# A nanobody against an Acidovorax thioesterase domain

How does a protein grip a surface made largely of small, greasy side chains and bare backbone? That is the problem posed by this site on a thioesterase domain-containing protein from Acidovorax, where an alanine- and leucine-rich helix lies beside strands and a short polar loop. All complexes here are predicted, and effects on binding are computed from them rather than measured.

Target sequence: MNGGVIAAGFDAAFVLAGLGHYDSKVVVTLELSVKFLSLALVNESLAFQAHVVRSAKNFSFAEGFLYQAGTVPAQHLAIATAMVAPAR

Starting nanobody: QVQLQESGGGVVGPGGSLRLACAFSGRAFRGMNIAWFRQTPGEERDFVAAIYPPGAMRSYGDFVEGRFTITRDNAKNTVNLQMNFLKPEDTADYYCAALILLGFIFIFNYWGQGTQVTVSS

This is the structural model for those sequences.
């Protein structure tokens, strides 16, 4: 899986994580930072974890990681952070 | 017209399991991102899980800790959330939502009415 596809997956996950914190139909990414730690195999078992770390009035900070679903313990293949905000 | 209906909520003891279902009616089920959120009174909604078309990629909130699995059944137009090893802090109203993502933006979202999950000690 190439790095651009991984970044798009994190973006979707972080926007979803932020959506719960705003009464808005549109949430946008203001900043996205990704660290690629290991090669990700292209298969159906990849999953993103994402959560809001801190929510401010007009934007939230989120973090998460990419891992192989179904493995225990989950190995982080990539980690990321983002700022997301409701669009007005 | 898109409509969502949650089912499967209830009362369980700690360590128990529940399976929530989100029934989708309307066109274009296969193209929708389906997500679960939860909310306790007086708090913001927390992201629980999402499944992306065609169903290969999934995302989870941090508190899930491998305990929940989201799956999609295209034959029944449903998305299921299998919840295992439930804890009292999982007590909340659980909502499903259908969403359209365009690049870095959510454009549309549709929400269900919610189903209550109570994990009593």
């Amino acid at each position: 899986m190439n790095g651009g596809v991984i970044a798009a997956g994190f973006d979707a996950a972080f926007v979803l994580a932020g959506l719960g914190h705003y009464d808005s139909k549109v949430v946008v990414t203001l900043e996205l930072s990704v660290k690629f730690l290991s090669l990700a195999l292209v298969n159906e078992s990849l999953a993103f974890q994402a959560h809001v770390v801190r929510s401010a009035k007009n934007f939230s900070f989120a973090e998460g990681f990419l891992y192989q679903a179904g493995t225990v313990p989950a190995q982080h293949l990539a980690i990321a952070t983002a700022m997301v905000a409701p669009a007005r | 017209q898109v409509q969502l209906q949650e089912s499967g909520g209830g009362v369980v003891g700690p360590g128990g399991s529940l399976r929530l279902a989100c029934a989708f009616s309307g066109r274009a089920f296969r193209g929708m991102n389906i997500a679960w959120f939860r909310q306790t009174p007086g708090e913001e909604r927390d992201f629980v899980a999402a499944i992306y078309p065609p169903g290969a990629m999934r995302s989870y909130g941090d508190f899930v800790e491998g305990r929940f699995t989201i799956t999609r059944d295209n034959a029944k137009n449903t998305v299921n959330l299998q919840m295992n090893f439930l804890k009292p802090e999982d007590t909340a109203d659980y909502y499903c939502a259908a969403l359209i993502l365009l690049g870095f933006i959510f454009i549309f979202n549709y929400w269900g009415q919610g189903t209550q999950v109570t994990v009593s000690s």

Numbering is sequential along each chain, with no antibody scheme applied. At the start, the nanobody's framework residues F37 and F47 lie against the target helix, while its R58 and Y60 make backbone hydrogen bonds to the target strand around F48. Each candidate carries mutations in the nanobody and is compared with the current lead, the best design so far.

## The CDR2 and CDR3 loops

What happens with Y52->F + R58->L? In CDR2, Y52 rests on target A12 and L16, and R58 hydrogen bonds to the backbone of target E44 and F48. The candidate comes out behind in the prediction. It finds no reliable placement, so the cost cannot be traced to either the missing hydroxyl or the missing arginine.

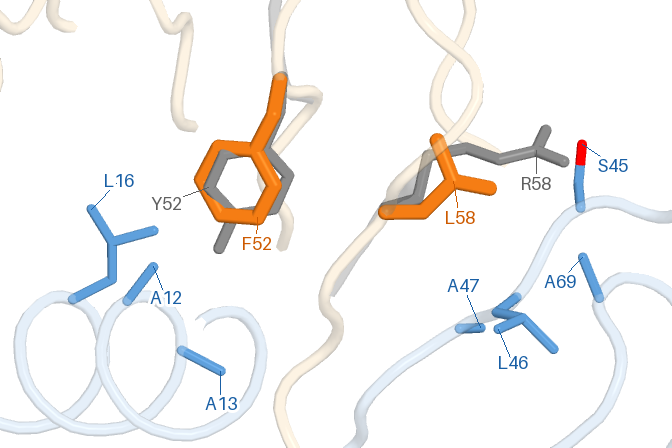
Y52->F + R58->L near target A12, L16, L46 and A47, with old side chains gray, new ones orange and target residues blue. Dashes in these pictures mark polar contacts in a single prediction; the text follows the consensus of the predictions, so the two can differ.

How about F104->I + F108->W in CDR3? F104 lies against target D11 and T29, while F108 only grazes target K25. This pair comes out far behind. With the modelled complex uncertain, contacts offer no explanation.

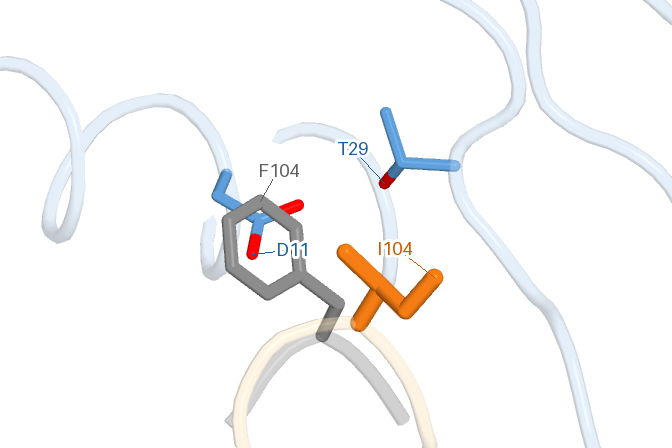
F104->I beside target D11 and T29.

What of Y52->F + I105->F? Y52 covers target A12 and L16, and I105 touches the target strand at V28. The prediction puts it behind. Again no dependable binding geometry emerges, and neither phenylalanine can be blamed individually.

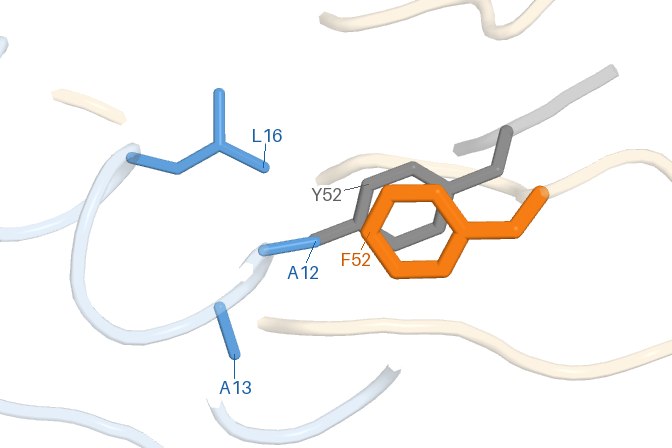
Y52->F beside target A12, A13 and L16.

## CDR3 between helix and strand

What does F106->M do? The ring sits on V15 and L16 of the target helix. Methionine comes out ahead in the prediction, and this candidate becomes the current lead. M106 reaches target L19, V26 and V27 and forms a backbone hydrogen bond with V27. A flexible, unbranched chain probably fits between helix and strand more easily than a rigid ring.

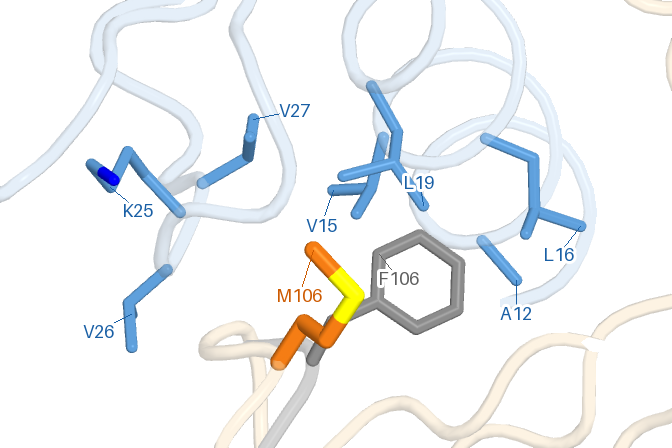
F106->M among target V15, L16, L19, V26 and V27.

Where does L99->V + L101->F land? These leucines touch target L16 and A12, respectively. The candidate comes out far ahead, and both mutations are carried forward. V99 still meets L16, while F101 spans A12 and V15. The gain comes despite looser contact of F104 with target D11 and I105 with target V28, and the loss of M106's hydrogen bond. Covering the helix may matter more, since alanine leaves room for a broad ring, though the two mutations share the credit.

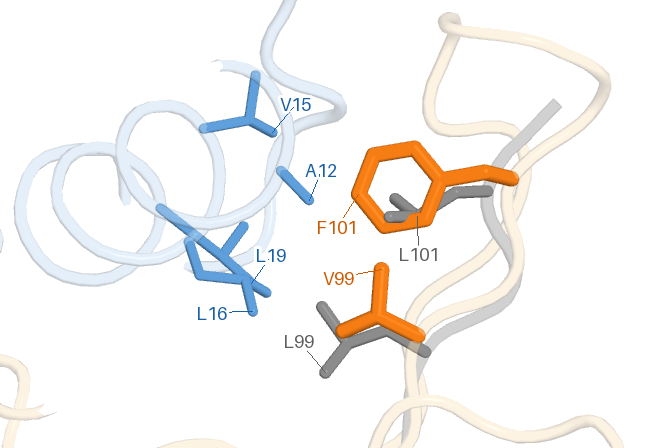
L99->V + L101->F against target A12, V15, L16 and L19.

## The flanks of the helix

How do two lysines fare, in S59->K + N109->K? S59 sits against target F48, while N109 now touches target L19 and hydrogen bonds to the backbone of target S24. They come out far behind in the prediction, with no settled complex. A long, charged chain could be awkward in either spot, but that remains a guess.

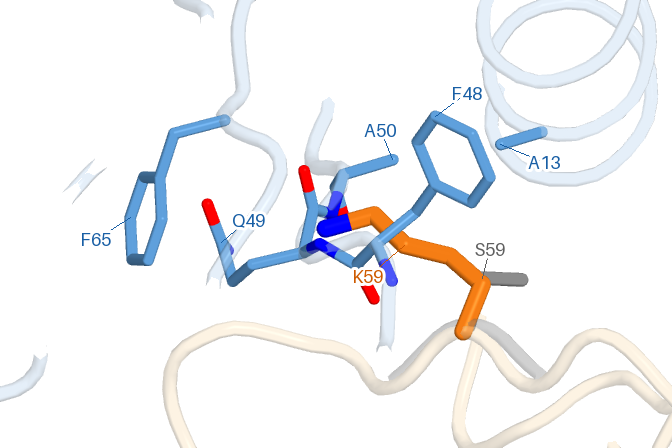
S59->K, overlaid on the current lead's pose, near target A13, F48, Q49, A50 and F65.

And F101->P + I107->V? F101 covers target A12 and V15, and I107 brushes target V26. This candidate also falls far behind. V107 settles onto V26 and the nanobody's A35 meets target L16, but P101 has no lasting contact. V99 also leaves target L16, and M106 leaves target L19 and V26. Proline probably both removes the ring's coverage and bends the loop away.

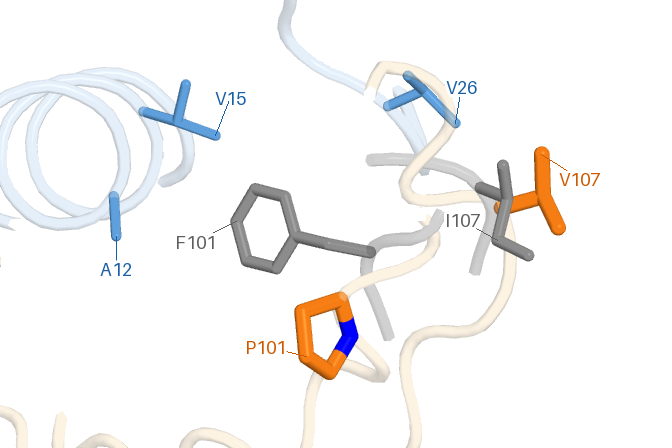
F101->P + I107->V near target A12, V15 and V26.

## The rim of the interface

What follows from A28->S + F104->G? A28 in CDR1 makes no consistent contact, and F104 by now just skims target D11. The prediction comes out about level, so the current lead stays. S28 remains off the target, G104 still skims D11, and the nanobody's A35 picks up target L16. The ring at 104 seems to contribute little in this setting.

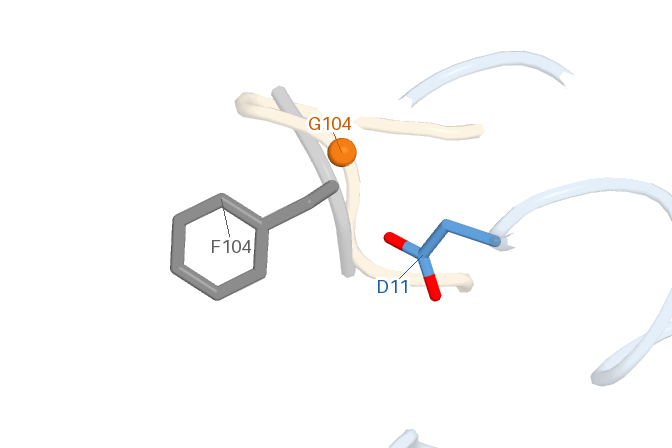
F104->G beside target D11.

What about A56->S? This CDR2 alanine lightly touches target N43 and L46. The result is essentially a tie, and the mutation is left out. S56 holds no regular contact, though the nanobody's A35 again meets target L16. A small residue at the edge can presumably face water as either alanine or serine.

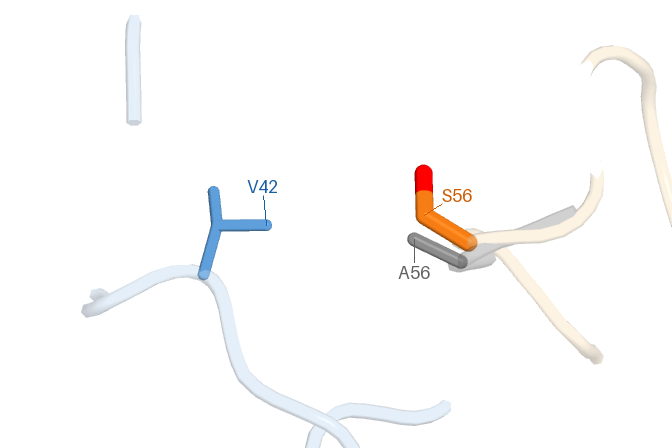
A56->S near target V42.

How does N33->T + F104->G compare? N33 in CDR1 has no stable contact, and F104 grazes target D11. The pair comes out ahead in the prediction and becomes the current lead. T33 brushes target L16, G104 stays at the margin, and F101 now reaches L16 too. Since the earlier pair containing F104->G was neutral, threonine is the likelier contributor, perhaps by adding a methyl group near the helix, but it is never tested alone.

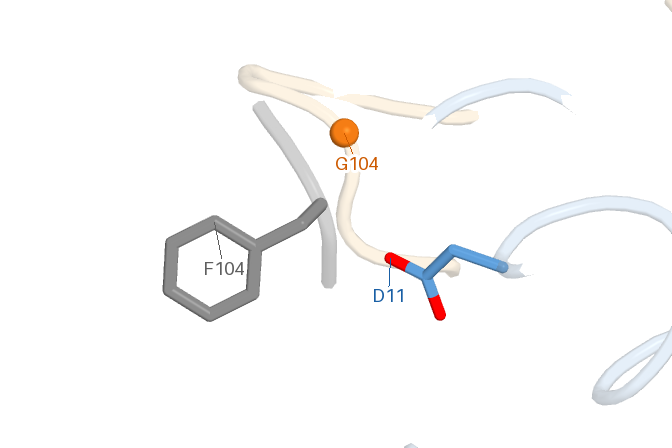
F104->G next to target D11.

## The helix face and its neighbouring loop

What comes of M106->P + N109->A? M106 contacts target V15, L19 and V26, while N109 touches L19 and hydrogen bonds to the backbone of target S24 and K25. The prediction places this candidate far behind. P106 keeps only V15, A109 hardly reaches L19, and the nanobody's W111 loses its contact and hydrogen bond with S24. Shortening both side chains probably sacrifices nonpolar reach and polar anchoring together.

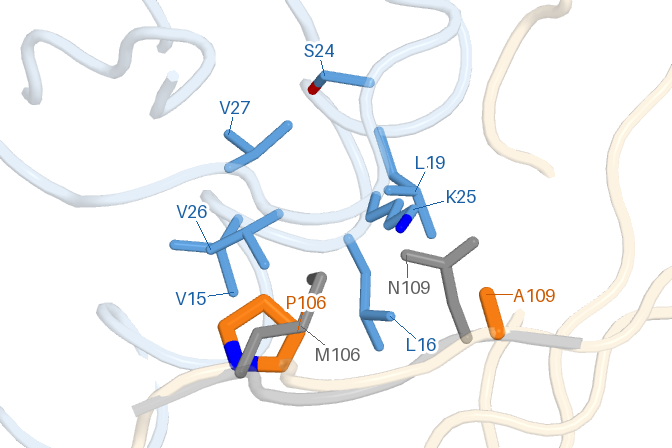
M106->P + N109->A near target V15, L19, S24, K25 and V26.

What would S59->G + N109->I do? S59 adjoins target F48, and N109 bridges target L19 and the S24–K25 backbone. It comes out far behind. G59 scarcely meets F48, and I109 retains L19 without the hydrogen bonds. The nanobody's F37, M57 and V99 also lose target G20, M1 and L16, respectively. Isoleucine cannot replace an amide's bonds to backbone, which may explain the drop, although glycine could also loosen CDR2.

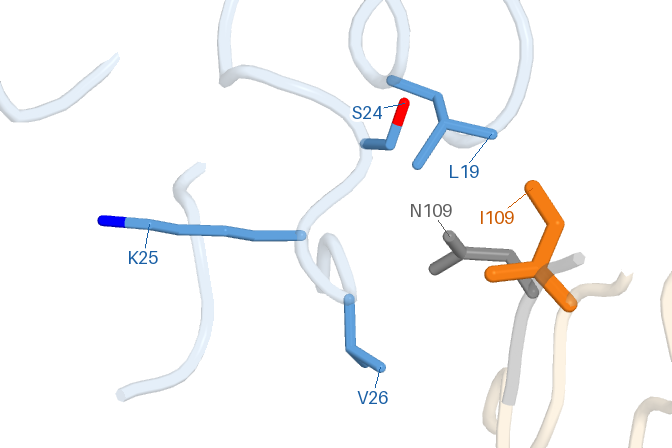
N109->I beside target L19, S24, K25 and V26.

What is the effect of A56->S + F101->L? A56 is now clear of the target, while F101 spans target A12, V15 and L16. The candidate ends up behind. S56 grazes target L46, L101 keeps only A12, and N109 slips off target L19. Because A56->S alone was neutral earlier, the lost ring is the likely cause.

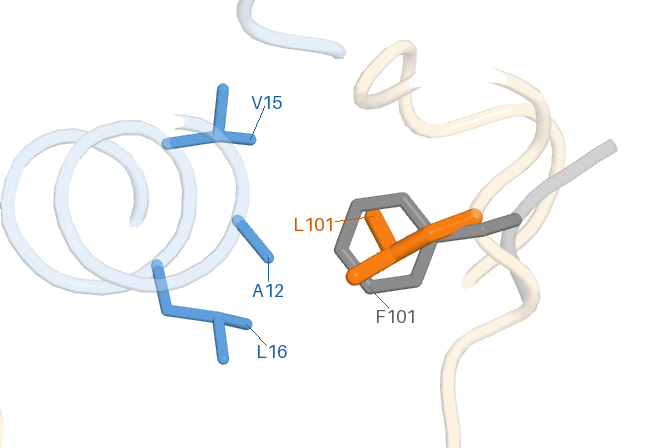
F101->L against target A12, V15 and L16.

Where does S59->Y + G104->A fall? S59 lies against target F48, and G104 is in faint contact with target D11. Far behind, according to the prediction, which cannot place the nanobody with any assurance. Position 104 has already accommodated both phenylalanine and glycine, so suspicion falls on tyrosine crowding the space beside F48.

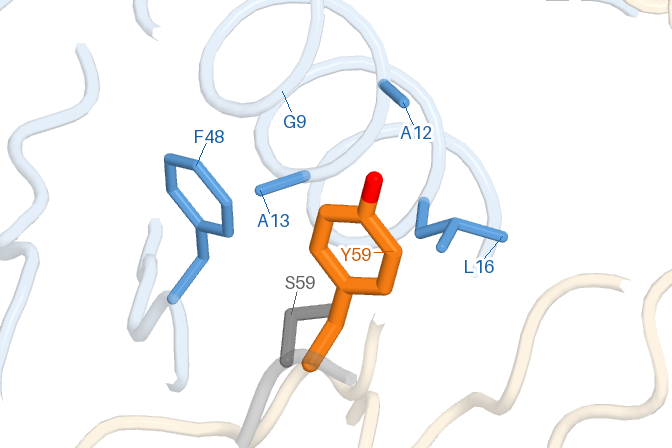
S59->Y near target G9, A12, A13, L16 and F48.

What about F101->M by itself? The ring lies across target A12, V15 and L16. Methionine comes out behind, touching only A12, just as leucine did. This single mutation suggests that being hydrophobic is not enough here, and that the helix favors a broad, flat side chain.

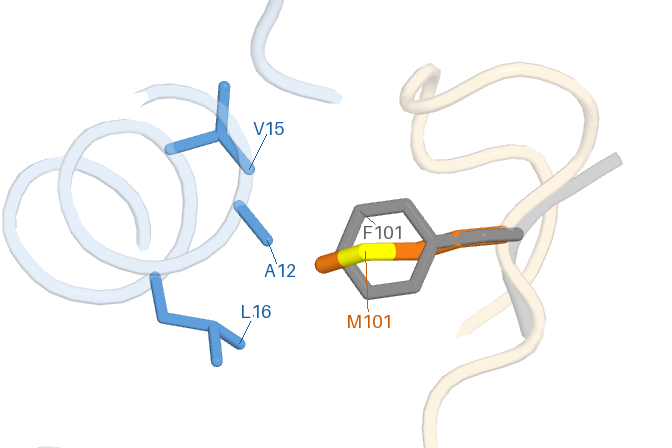
F101->M against target A12, V15 and L16.

## CDR2 beside the helix

What happens with Y52->G? The tyrosine rests on target A12 and L16 and now hydrogen bonds to the backbone of target A13. The candidate comes out about even in the prediction and is not adopted. G52 makes no lasting contact, and W111 no longer leans on target S24. The contacts do not explain this tolerance, a reminder that a residue can touch the target without being essential.

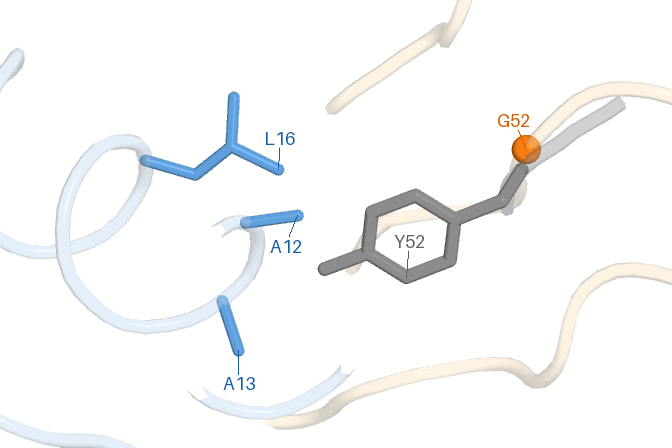
Y52->G beside target A12, A13 and L16.

How does Y52->F + R58->L fare on the current lead? Y52 engages target A12, A13 and L16, while R58 bonds to the backbone of target E44 and F48. Once more the pair comes out behind. F52 touches the same helix residues without the hydrogen bond. L58 pairs its backbone with target L46 and F48 and touches A47, but the E44 bond is gone, as is M57's contact with target M1. Since position 52 tolerates glycine, losing arginine is the more plausible cost, though this is not isolated.

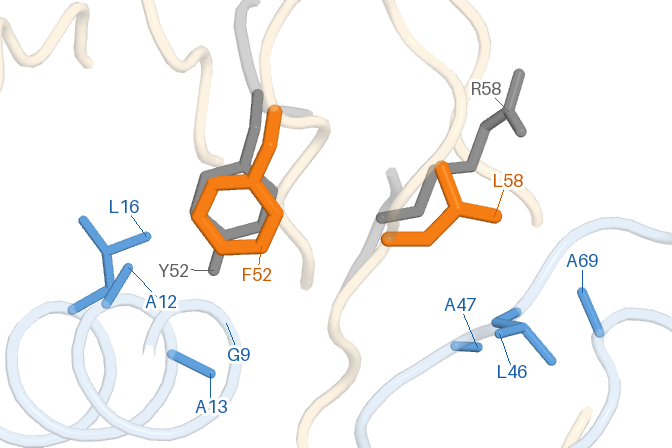
Y52->F + R58->L near target A12, A13, L16, L46 and A47.

And Y52->R + I107->L? Y52 sits on the target helix at A12, A13 and L16, and I107 skims target V26. The prediction shows no real change, and the current lead stands. R52 touches only A12, L107 still skims V26, and T33 closes onto target L16. Both positions appear to have some latitude.

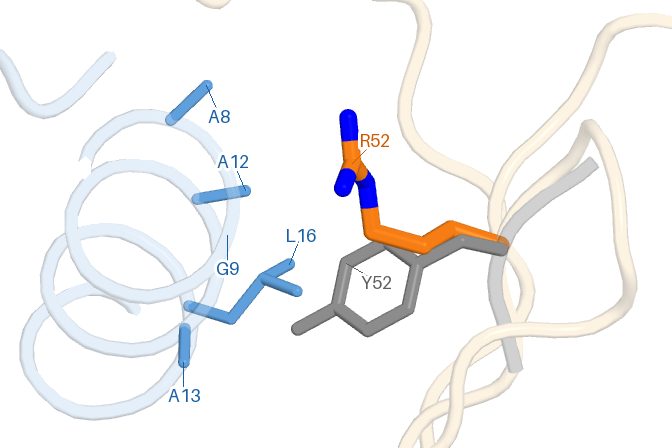
Y52->R near target A8, G9, A12, A13 and L16.

## What this target wants from a binder

The best design carries N33->T + L99->V + L101->F + F104->G + F106->M. It comes out far ahead of the starting nanobody in the prediction, with a confidently modelled interface.

Final nanobody: QVQLQESGGGVVGPGGSLRLACAFSGRAFRGMTIAWFRQTPGEERDFVAAIYPPGAMRSYGDFVEGRFTITRDNAKNTVNLQMNFLKPEDTADYYCAAVIFLGGIMIFNYWGQGTQVTVSS

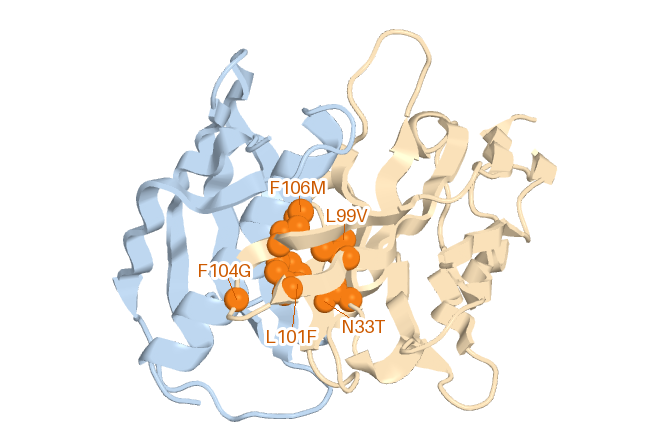
The final complex, with the target pale blue, the nanobody pale orange and side chains that differ from the start as orange spheres.

Above all, the predictions favor nonpolar coverage of the target helix at A12, V15, L16 and L19. On the nanobody, that means an aromatic ring at 101 and a flexible methionine at 106, supported by V99 and the framework's F37 and F47. Threonine at 33 may help.

Hydrogen bonds hold the flanks in the model. The nanobody's R58 and Y60 pair with the target strand at F48 and A50, its R45 meets target G20, and its N109 and W111 engage the target loop around S24. The predictions favor keeping R58, the small S59 and the amide of N109, although that evidence comes from paired mutations. Nanobody positions 28, 52, 56 and 104 look more forgiving, though every candidate containing Y52->F falls behind.

The changes to avoid, on these predictions, are giving up the ring at 101, putting proline at 101 or 106, crowding or removing the side chain at 59, and stripping the hydrogen-bonding groups from 58 and 109.